Mutating a nanobody against a bacterial cupin type-2 domain-containing protein

Target sequence: MHAVHPDQLEKEVWEGFPFYTLVPPVVGRNVEVYELEITQANPHKHEGENQIYIVRTGKGIMRIDDEAQEVGPGWVVHIPTGKMHSLEPLDGSSVVVYSIKHMLQPDVGA

Starting nanobody sequence: QVQLQESGGGLVQAGGSLRLSCAASGRTDSIRVMGWFRQAPGKEREFVAAVYRGVGYAYYADSVKGRFTISRDNAKNTVFLQMNSLKPEDTAVYYCAGATFNGDLRDESRADYWGKGTQVTVSS

In silico complex, binder last:
């Protein structure tokens, strides 16, 4: 059984962005799970993966290409492969999400 | 840059135990997974064990499962390989490897950094 909680894990940083690895590729195969703490908008895209954000805490504006949606705890957002996306925190706070990545090409990244 | 330095190799009798260490230095905050490979004379290098730095999940080649244990000390940027019930077939140069990506280190092309290796010799 692989069962983890971020409070028992070491925080990691990728290009200035803090995160936890919850389900790594060896466990999840084509599925990876992370917890992200998003403190500012960072527009980006990924090829070769579908992504789902589940908002755990905080409020923000989710942008996917030309679409925008305010999100908060309990919201679920699907980010299709190749779409530009960002999550901008509201009210000077951070937004914490679970990021579930379905990798179309194994081991292509976070 | 990251440098990996192995230690703890040597000569041991079959059935014995040995503990390898690999210390990372430099820009170690970029390392996501560390592990061990080995290469016996005349053979291809093969995966032995790895552990993710953050989540702490460890995984092993079938040939060593149940005999070897990998562990980590993130404060010292070090991983350890405890090798128990050693067999002559475990004789090899053991290489520490590290990756900057949360990849599957069983694919050695995922390794970004390699140590120089440490010799382990298991006598009958």
């Amino acid at each position: 059984m692989h069962a983890v909680h971020p409070d028992q894990l070491e925080k990691e940083v990728w290009e200035g962005f803090p995160f936890y690895t919850l389900v790594p590729p060896v466990v999840g195969r084509n599925v990876e799970v992370y917890e992200l703490e998003i403190t500012q908008a960072n527009p980006h895209k990924h090829e070769g993966e579908n992504q789902i954000y589940i908002v755990r805490t905080g409020k923000g504006i989710m942008r996917i290409d030309d679409e925008a949606q305010e999100v908060g705890p309990g919201w679920v957002v699907h980010i299709p492969t190749g779409k530009m996306h960002s999550l901008e925190p509201l009210d000077g706070s951070s937004v914490v999400v679970y990021s579930i990545k379905h990798m179309l090409q194994p081991d292509v990244g976070a | 840059q990251v440098q990996l330095q192995e230690s703890g190799g040597g000569l041991v009798q079959a059935g014995g135990s040995l503990r390898l260490s690999c210390a990372a230095s430099g820009r170690t905050d970029s390392i996501r997974v560390m592990g061990w490979f080995r290469q016996a004379p005349g053979k291809e290098r093969e995966f032995v064990a790895a552990v993710y730095r953050g989540v702490g999940y460890a995984y092993y080649a079938d040939s060593v499962k149940g005999r070897f244990t990998i562990s980590r000390d993130n404060a010292k940027n070090t991983v350890f390989l405890q090798m128990n019930s050693l067999k002559p077939e475990d004789t090899a140069v053991y290489y520490c490897a590290g990756a900057t990506f949360n990849g599957d280190l069983r694919d050695e092309s995922r390794a970004d950094y390699w140590g120089k290796g440490t010799q382990v010799t298991v006598s009958s």

The site combined the target's strand residues Glu12, Val13, Phe19 and Thr21, loop residues Leu9, Glu10 and Pro24, and a hydrophobic helical stretch, Pro25 to Val27. The binder approached it with all three complementarity-determining regions (CDRs) and framework residue Asn74. Numbering is sequential along each chain rather than by an antibody scheme. All structures and binding outcomes were predicted, with no experiment behind them. Each trial mutated the best binder so far, called the parent.

Trial 1. G54R and G103N replaced the binder's Gly54 in CDR2, which grazed target Leu9, Glu10 and Glu12, and Gly103 in CDR3, which grazed Pro25. Here the mutations sharply lowered predicted binding. No reliable pose emerged. Arginine might have complemented the glutamates, but there may have been no room for it.

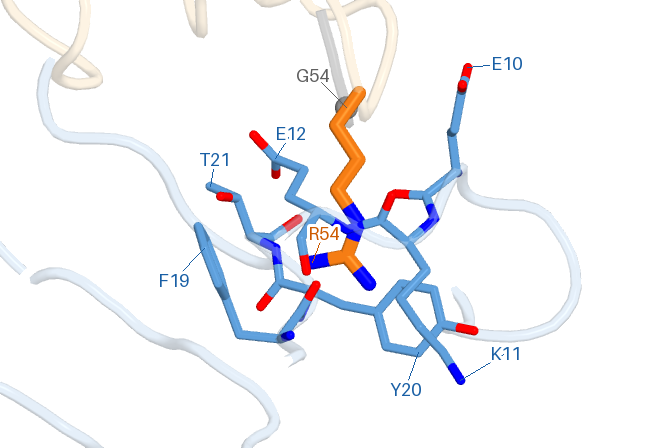
G54R overlaid on the parent's pose near target Glu10, Glu12 and Phe19, with the old side chain gray, the new one orange and target residues blue. Only one of the repeated predictions is pictured each time, with dashes for its possible hydrogen bonds; the text goes by what most predictions agree on, which may be fewer bonds.

Trial 2. G54D and F101P changed the same glycine and CDR3's Phe101, which had no steady target contact. The predicted outcome was a steep decline in binding. The variant could not be placed with confidence. Aspartate may have been repelled by the target's glutamates, or proline may have distorted CDR3.

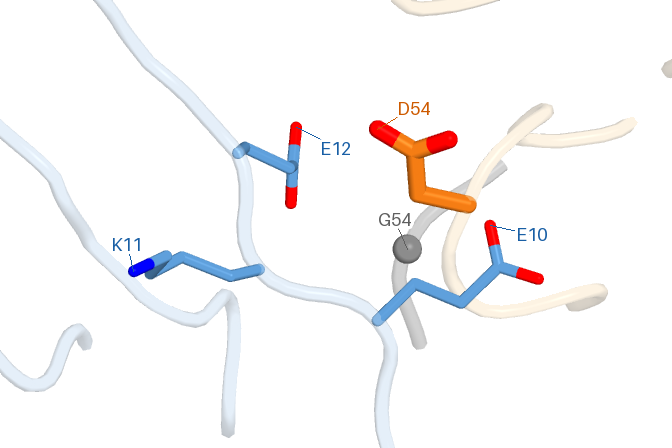
G54D beside target Glu10, Lys11 and Glu12.

Trial 3. F101L and G103V altered CDR3, where Phe101 lacked a steady partner and Gly103 brushed target Pro25. Versus the parent, this variant was predicted to be the stronger binder, and it became the new parent. Leu101 likewise had no steady partner and Val103 only brushed Pro25, so contacts did not explain the gain. Valine, less flexible than glycine, may have steadied the loop.

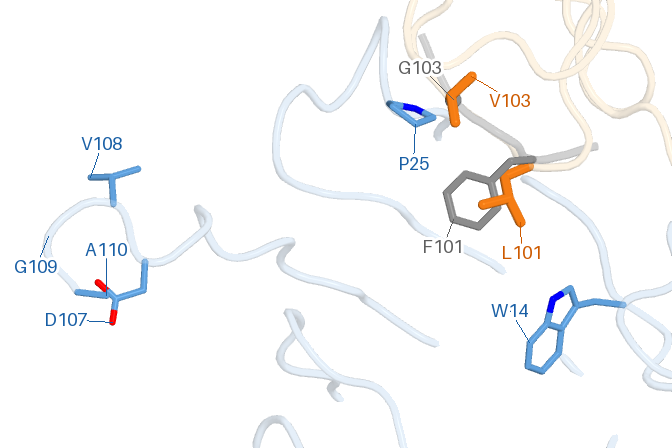
G103V and F101L with target Trp14 and Pro25.

Trial 4. Y57F and D104S changed CDR2's Tyr57, which lay against target Val26 and Val27, and CDR3's Asp104, which lay against Val26. With both included, the binder was expected to underperform the parent badly. Its pose was uncertain. The tyrosine hydroxyl or the aspartate carboxylate may have helped organize the loops around these valines.

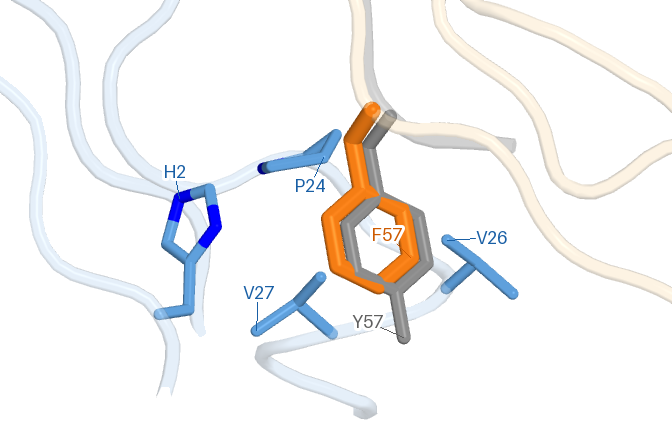
Y57F near target Pro24, Val26 and Val27.

Trial 5. R32I and Y52V replaced two well-connected residues. CDR1's Arg32 formed a salt bridge with target Glu12, hydrogen-bonded to the Val13 backbone and rested on Phe19. CDR2's Tyr52 covered Pro24, Pro25 and Val26 and hydrogen-bonded to the Val26 backbone. For this variant, expected binding was far weaker than the parent's. No dependable pose was found, plausibly because short aliphatic side chains supplied neither the polar bonds nor the broad ring surface.

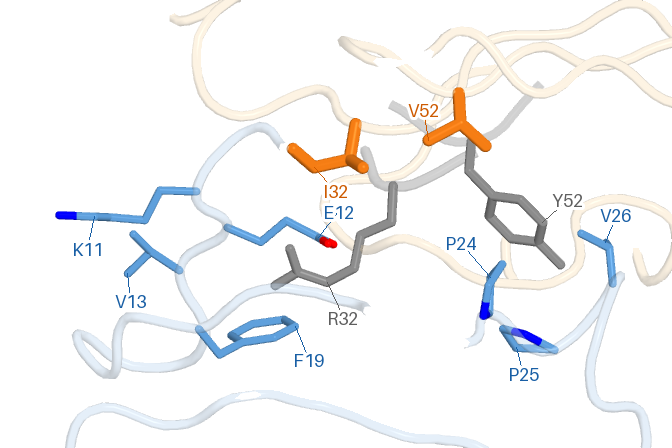
R32I and Y52V with target Glu12, Val13, Phe19 and Pro24 to Val26.

Trial 6. T100K, L101N and V103G changed CDR3, where Thr100 and Leu101 had no steady contacts and Val103 skimmed target Pro25. Here predicted binding fell. The new residues touched the target no differently, but the binder's Arg53 lost a salt bridge to Glu10. An indirect effect, perhaps a looser loop with glycine restored, seemed plausible.

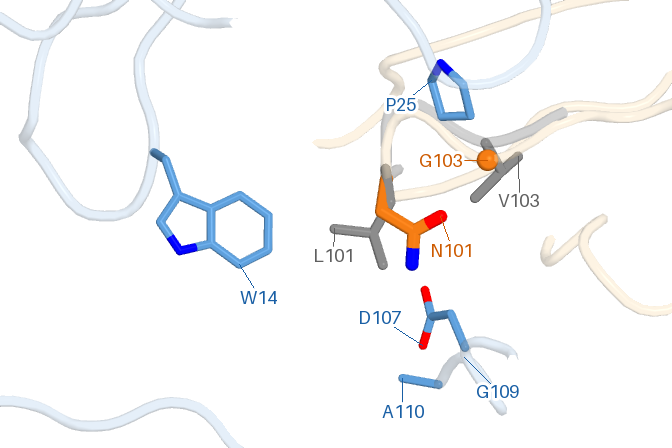
V103G and L101N with target Trp14 and Pro25.

Trial 7. R53K, G54K and N102L replaced CDR2's Arg53, salt-bridged to target Glu10, its neighbor Gly54, close to Leu9, Glu10 and Glu12, and CDR3's Asn102, hydrogen-bonded to Thr21. The modelled result was a large decline in binding. There was no trustworthy pose. Leucine could not reproduce the asparagine's hydrogen bond, and Lys54 may have crowded the target.

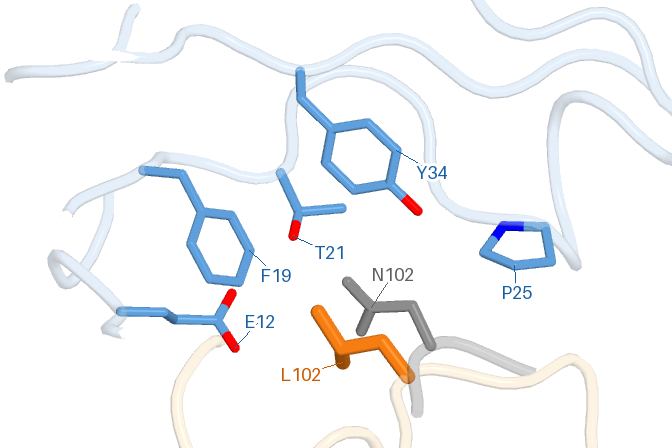
N102L among target Phe19, Thr21, Pro25 and Tyr34.

Trial 8. Y52F removed the hydroxyl from Tyr52, which covered target Pro24 to Val26 and bonded to the Val26 backbone, while L101Y changed a residue without steady contacts. Against the parent, the variant was predicted to bind more strongly, and both mutations were carried forward. Phe52 kept the packing without the hydrogen bond, and Tyr101 found no steady partner. The binder's Asn102 gained packing on Pro25 and a hydrogen bond to Tyr34. The ring apparently sufficed on this nonpolar patch, and CDR3 may have settled closer.

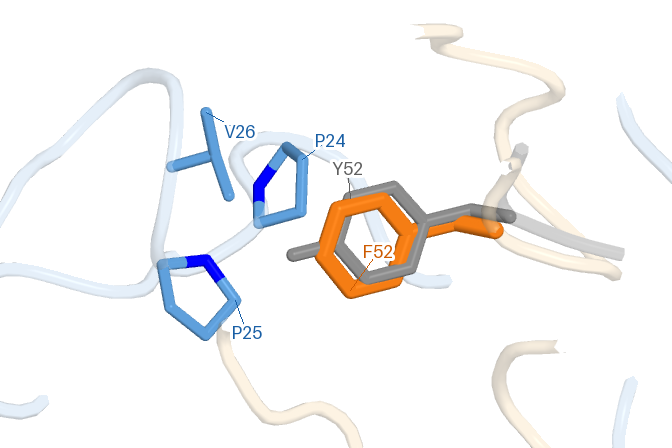
Y52F against target Pro24, Pro25 and Val26.

Trial 9. R32I and N102G replaced Arg32, now contacting target Phe19 and the Val13 backbone, and Asn102, which bonded to Thr21 and Tyr34 and leaned on Pro25. With these mutations, the binder was predicted to fall far short of the parent. Ile32 rested on Glu12 and Phe19, while Gly102 only grazed Pro25, Glu32 and Tyr34. New packing of binder Val55 on Leu9 and Tyr101 on Trp14 apparently could not offset the lost hydrogen bonds.

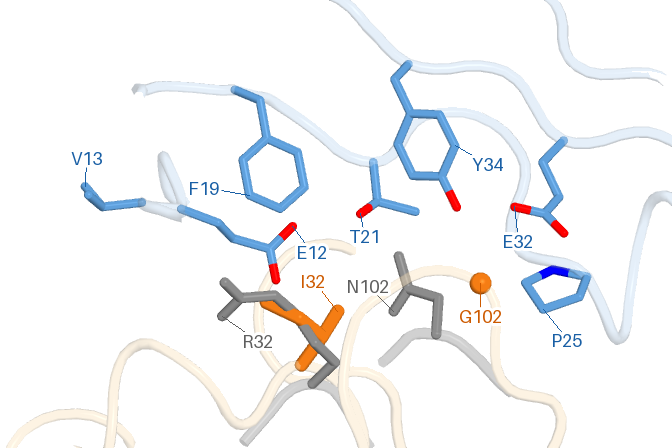
R32I and N102G with target Glu12, Phe19, Thr21 and Tyr34.

Trial 10. R32H, R53L and Y101R changed Arg32, on target Val13 and Phe19, Arg53, salt-bridged to Glu10, and Tyr101, which had no steady contact. Expected binding was stronger than the parent's, and this variant took its place. His32 hydrogen-bonded to Glu12 and packed on Glu12 and Phe19, Leu53 merely brushed Glu10, and Arg101 had no steady partner. The binder's Asn74 lost its hydrogen bond and packing with Glu10, but Gly54 gained a backbone-to-backbone hydrogen bond to that residue, and Val55 packed on Leu9. CDR2 may have fitted more snugly, though no single mutation could be credited.

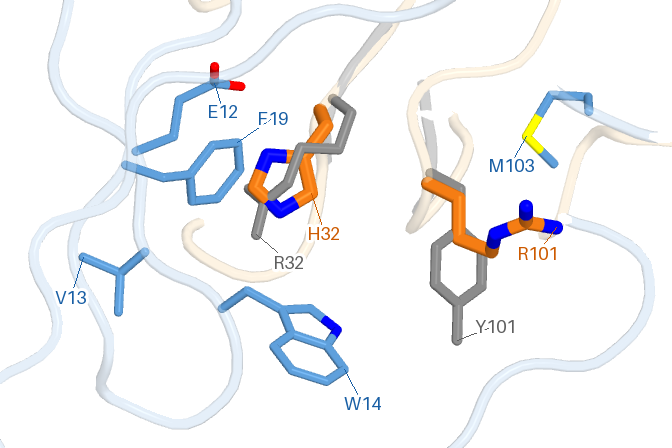
R32H and Y101R with target Glu12, Trp14 and Phe19.

Trial 11. F52L, V55L and Y57D altered CDR2, where Phe52 covered target Pro24 to Val26, Val55 nestled against Leu9, Thr21 and Pro24, and Tyr57 met Val26 and Val27. Here predicted binding dropped steeply. No convincing pose remained. Losing both rings and placing a charge beside the valines probably spoiled the hydrophobic fit.

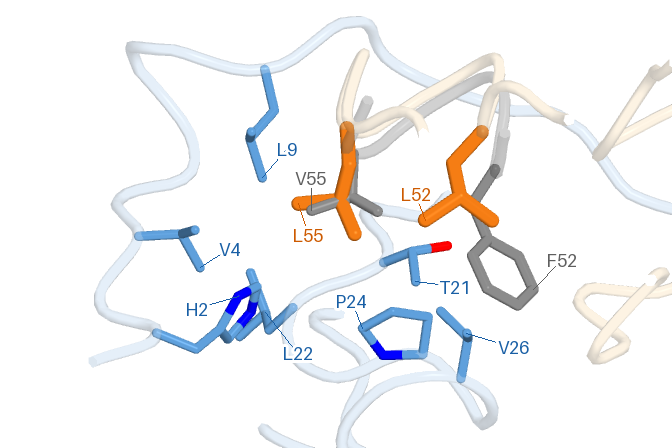
V55L and F52L near target Leu9, Thr21, Pro24 and Val26.

Trial 12. F52L and N102Y replaced the ring on target Pro24 to Val26 and the asparagine contacting Thr21, Pro25 and Tyr34. The computed outcome was a severe decline in binding. The binder had no well-defined placement. Leucine lacked the flat face that suits prolines, and tyrosine may have been too large for the asparagine's niche.

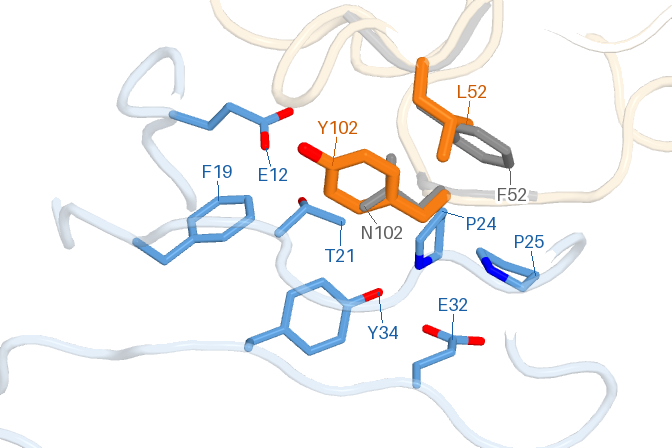
N102Y and F52L overlaid on the parent's pose near target Thr21, Pro25 and Tyr34.

Trial 13. F52Y and L53R restored starting residues in place of Phe52, on target Pro24 to Val26, and Leu53, which skimmed Glu10. Versus the parent, this variant was predicted to be the weaker binder. Tyr52 regained its bond to the Val26 backbone, Arg53 its salt bridge to Glu10, and Asn74 its contacts with Glu10, while Gly54 lost its backbone bond. That backbone pairing may have been worth more than the recovered side-chain interactions.

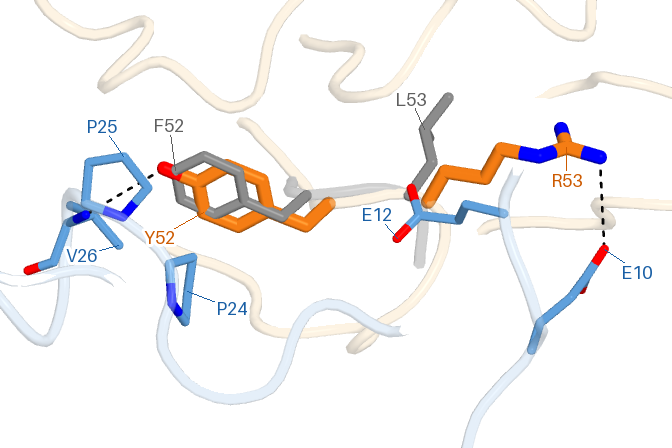
F52Y and L53R with target Glu10 and Pro24 to Val26.

Trial 14. H32R and V103G reverted His32, which engaged target Glu12 and Phe19, and Val103, which grazed Pro25. Carrying both, the binder was expected to trail the parent by a wide margin. Arg32 formed a salt bridge with Glu12, bonded to the Val13 backbone and packed on Phe19, and Gly103 still grazed Pro25. These contacts did not explain the loss, although glycine at 103 had also accompanied the decline in trial 6.

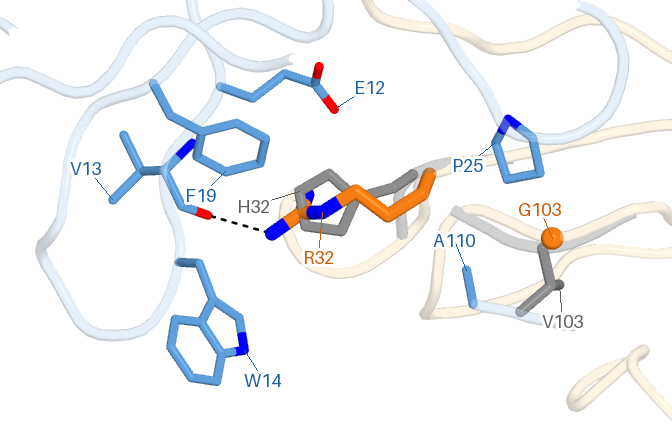
H32R and V103G with target Glu12, Val13, Phe19 and Pro25.

Trial 15. F52D and Y57F changed the rings covering target Pro24 to Val26 and Val26 to Val27, respectively. For this variant, predicted binding was much weaker than the parent's. No pose could be trusted. Burying aspartate against prolines and valine was probably costly, though the missing hydroxyl at 57 could also have contributed.

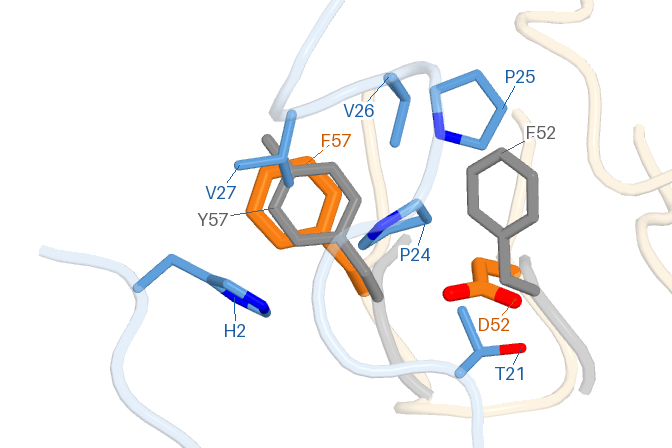
Y57F and F52D beside target Pro24 to Val27.

Trial 16. H32I and D104V replaced His32, on target Glu12 and Phe19, and Asp104, on Val26. Here modelled binding fell sharply. The complex was not confidently resolved. Isoleucine could not hydrogen-bond to Glu12, and valine, despite suiting a nonpolar neighbor, may have failed to preserve the shape of CDR3.

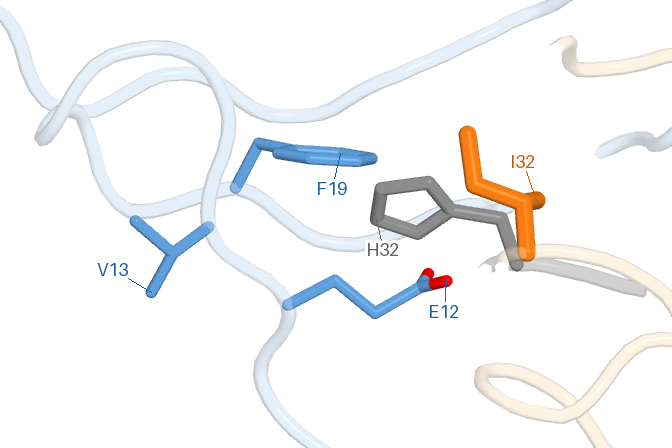
H32I overlaid on the parent's pose near target Glu12, Val13 and Phe19.

Trial 17. H32R, V55F and N102G changed His32, on target Glu12 and Phe19, Val55, against Leu9, Thr21 and Pro24, and Asn102, at Thr21, Pro25 and Tyr34. The predicted result was a major decline in binding. No credible pose formed. Phenylalanine may have overfilled the valine's space, while glycine removed the side chain that bonded to Thr21 and Tyr34.

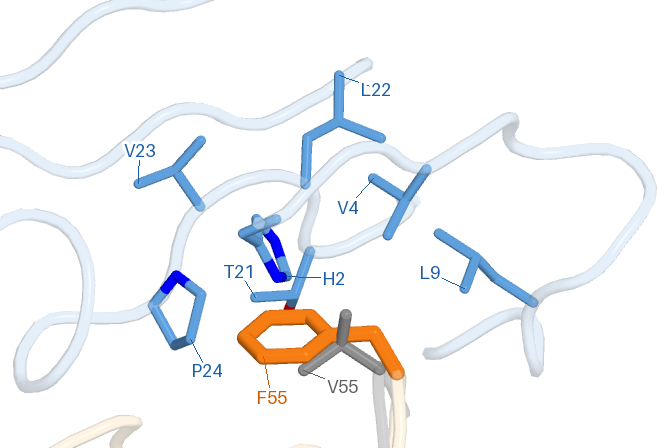
V55F overlaid on the parent's pose among target Leu9, Thr21 and Pro24.

Trial 18. N102S and D104T replaced Asn102, bonded to target Thr21 and Tyr34 beside Pro25, and Asp104, resting on Val26. Compared with the parent, the variant was predicted to be far the weaker binder. Its placement was unreliable. Polarity alone seemed insufficient, since serine was shorter than asparagine and threonine lacked aspartate's charge.

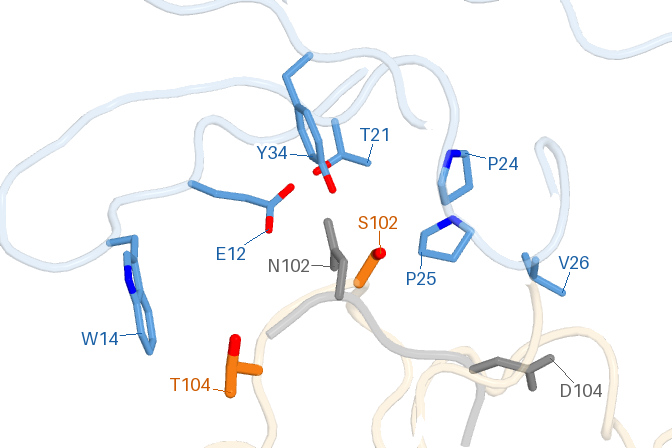
N102S and D104T with target Thr21, Pro25, Val26 and Tyr34.

Trial 19. L53K and Y59R changed CDR2's Leu53, which brushed target Glu10, and Tyr59, which lay on Val26. With this pair included, the binder was expected to underperform the parent greatly. No firm pose was obtained. Arginine was probably a poor replacement for a ring against valine, and lysine may have disturbed the backbone pairing with Glu10.

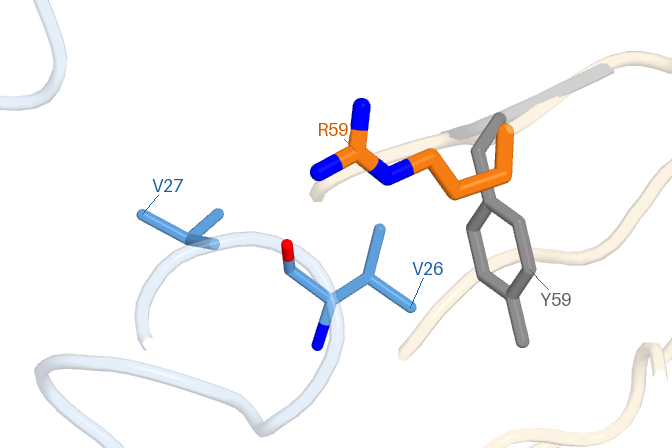
Y59R overlaid on the parent's pose beside target Val26 and Val27.

The best design overall came from trial 10 and differed from the start by R32H, Y52F, R53L, F101R and G103V. It was predicted to bind far better than the starting nanobody, with moderate confidence in its interface.

Final sequence: QVQLQESGGGLVQAGGSLRLSCAASGRTDSIHVMGWFRQAPGKEREFVAAVFLGVGYAYYADSVKGRFTISRDNAKNTVFLQMNSLKPEDTAVYYCAGATRNVDLRDESRADYWGKGTQVTVSS

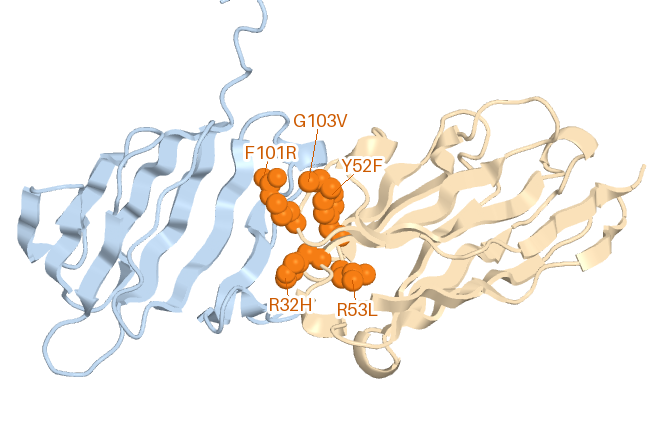
The whole final complex, with the target pale blue, the binder pale orange and side chains that differ from the start as orange spheres.

Because mutations always came in groups, each positional preference remained an inference. The predictions favored aromatic cover for the target's Pro24 to Val27 patch, supplied by binder Phe52, Tyr57 and Tyr59, with compact Val55 against Leu9, Thr21 and Pro24. They favored polar groups of the right size elsewhere, namely His32 at target Glu12 and Phe19, and Asn102 at Thr21 and Tyr34. Gly54, next to Leu53, paired with the Glu10 backbone, and Val103 and Asp104 seemed worth keeping, perhaps for loop shape. Position 101 accepted varied side chains.

The predictions disfavored charged side chains at 54, nonaromatic ones at 52, 57 or 59, loss of the Tyr57 hydroxyl, extra bulk at 55, isoleucine at 32, a return to glycine at 103, and every replacement tried at 102 or 104. Restoring salt bridges to the target's glutamates brought no predicted benefit in the variants tried, so close packing and well-placed hydrogen bonds appeared to matter more.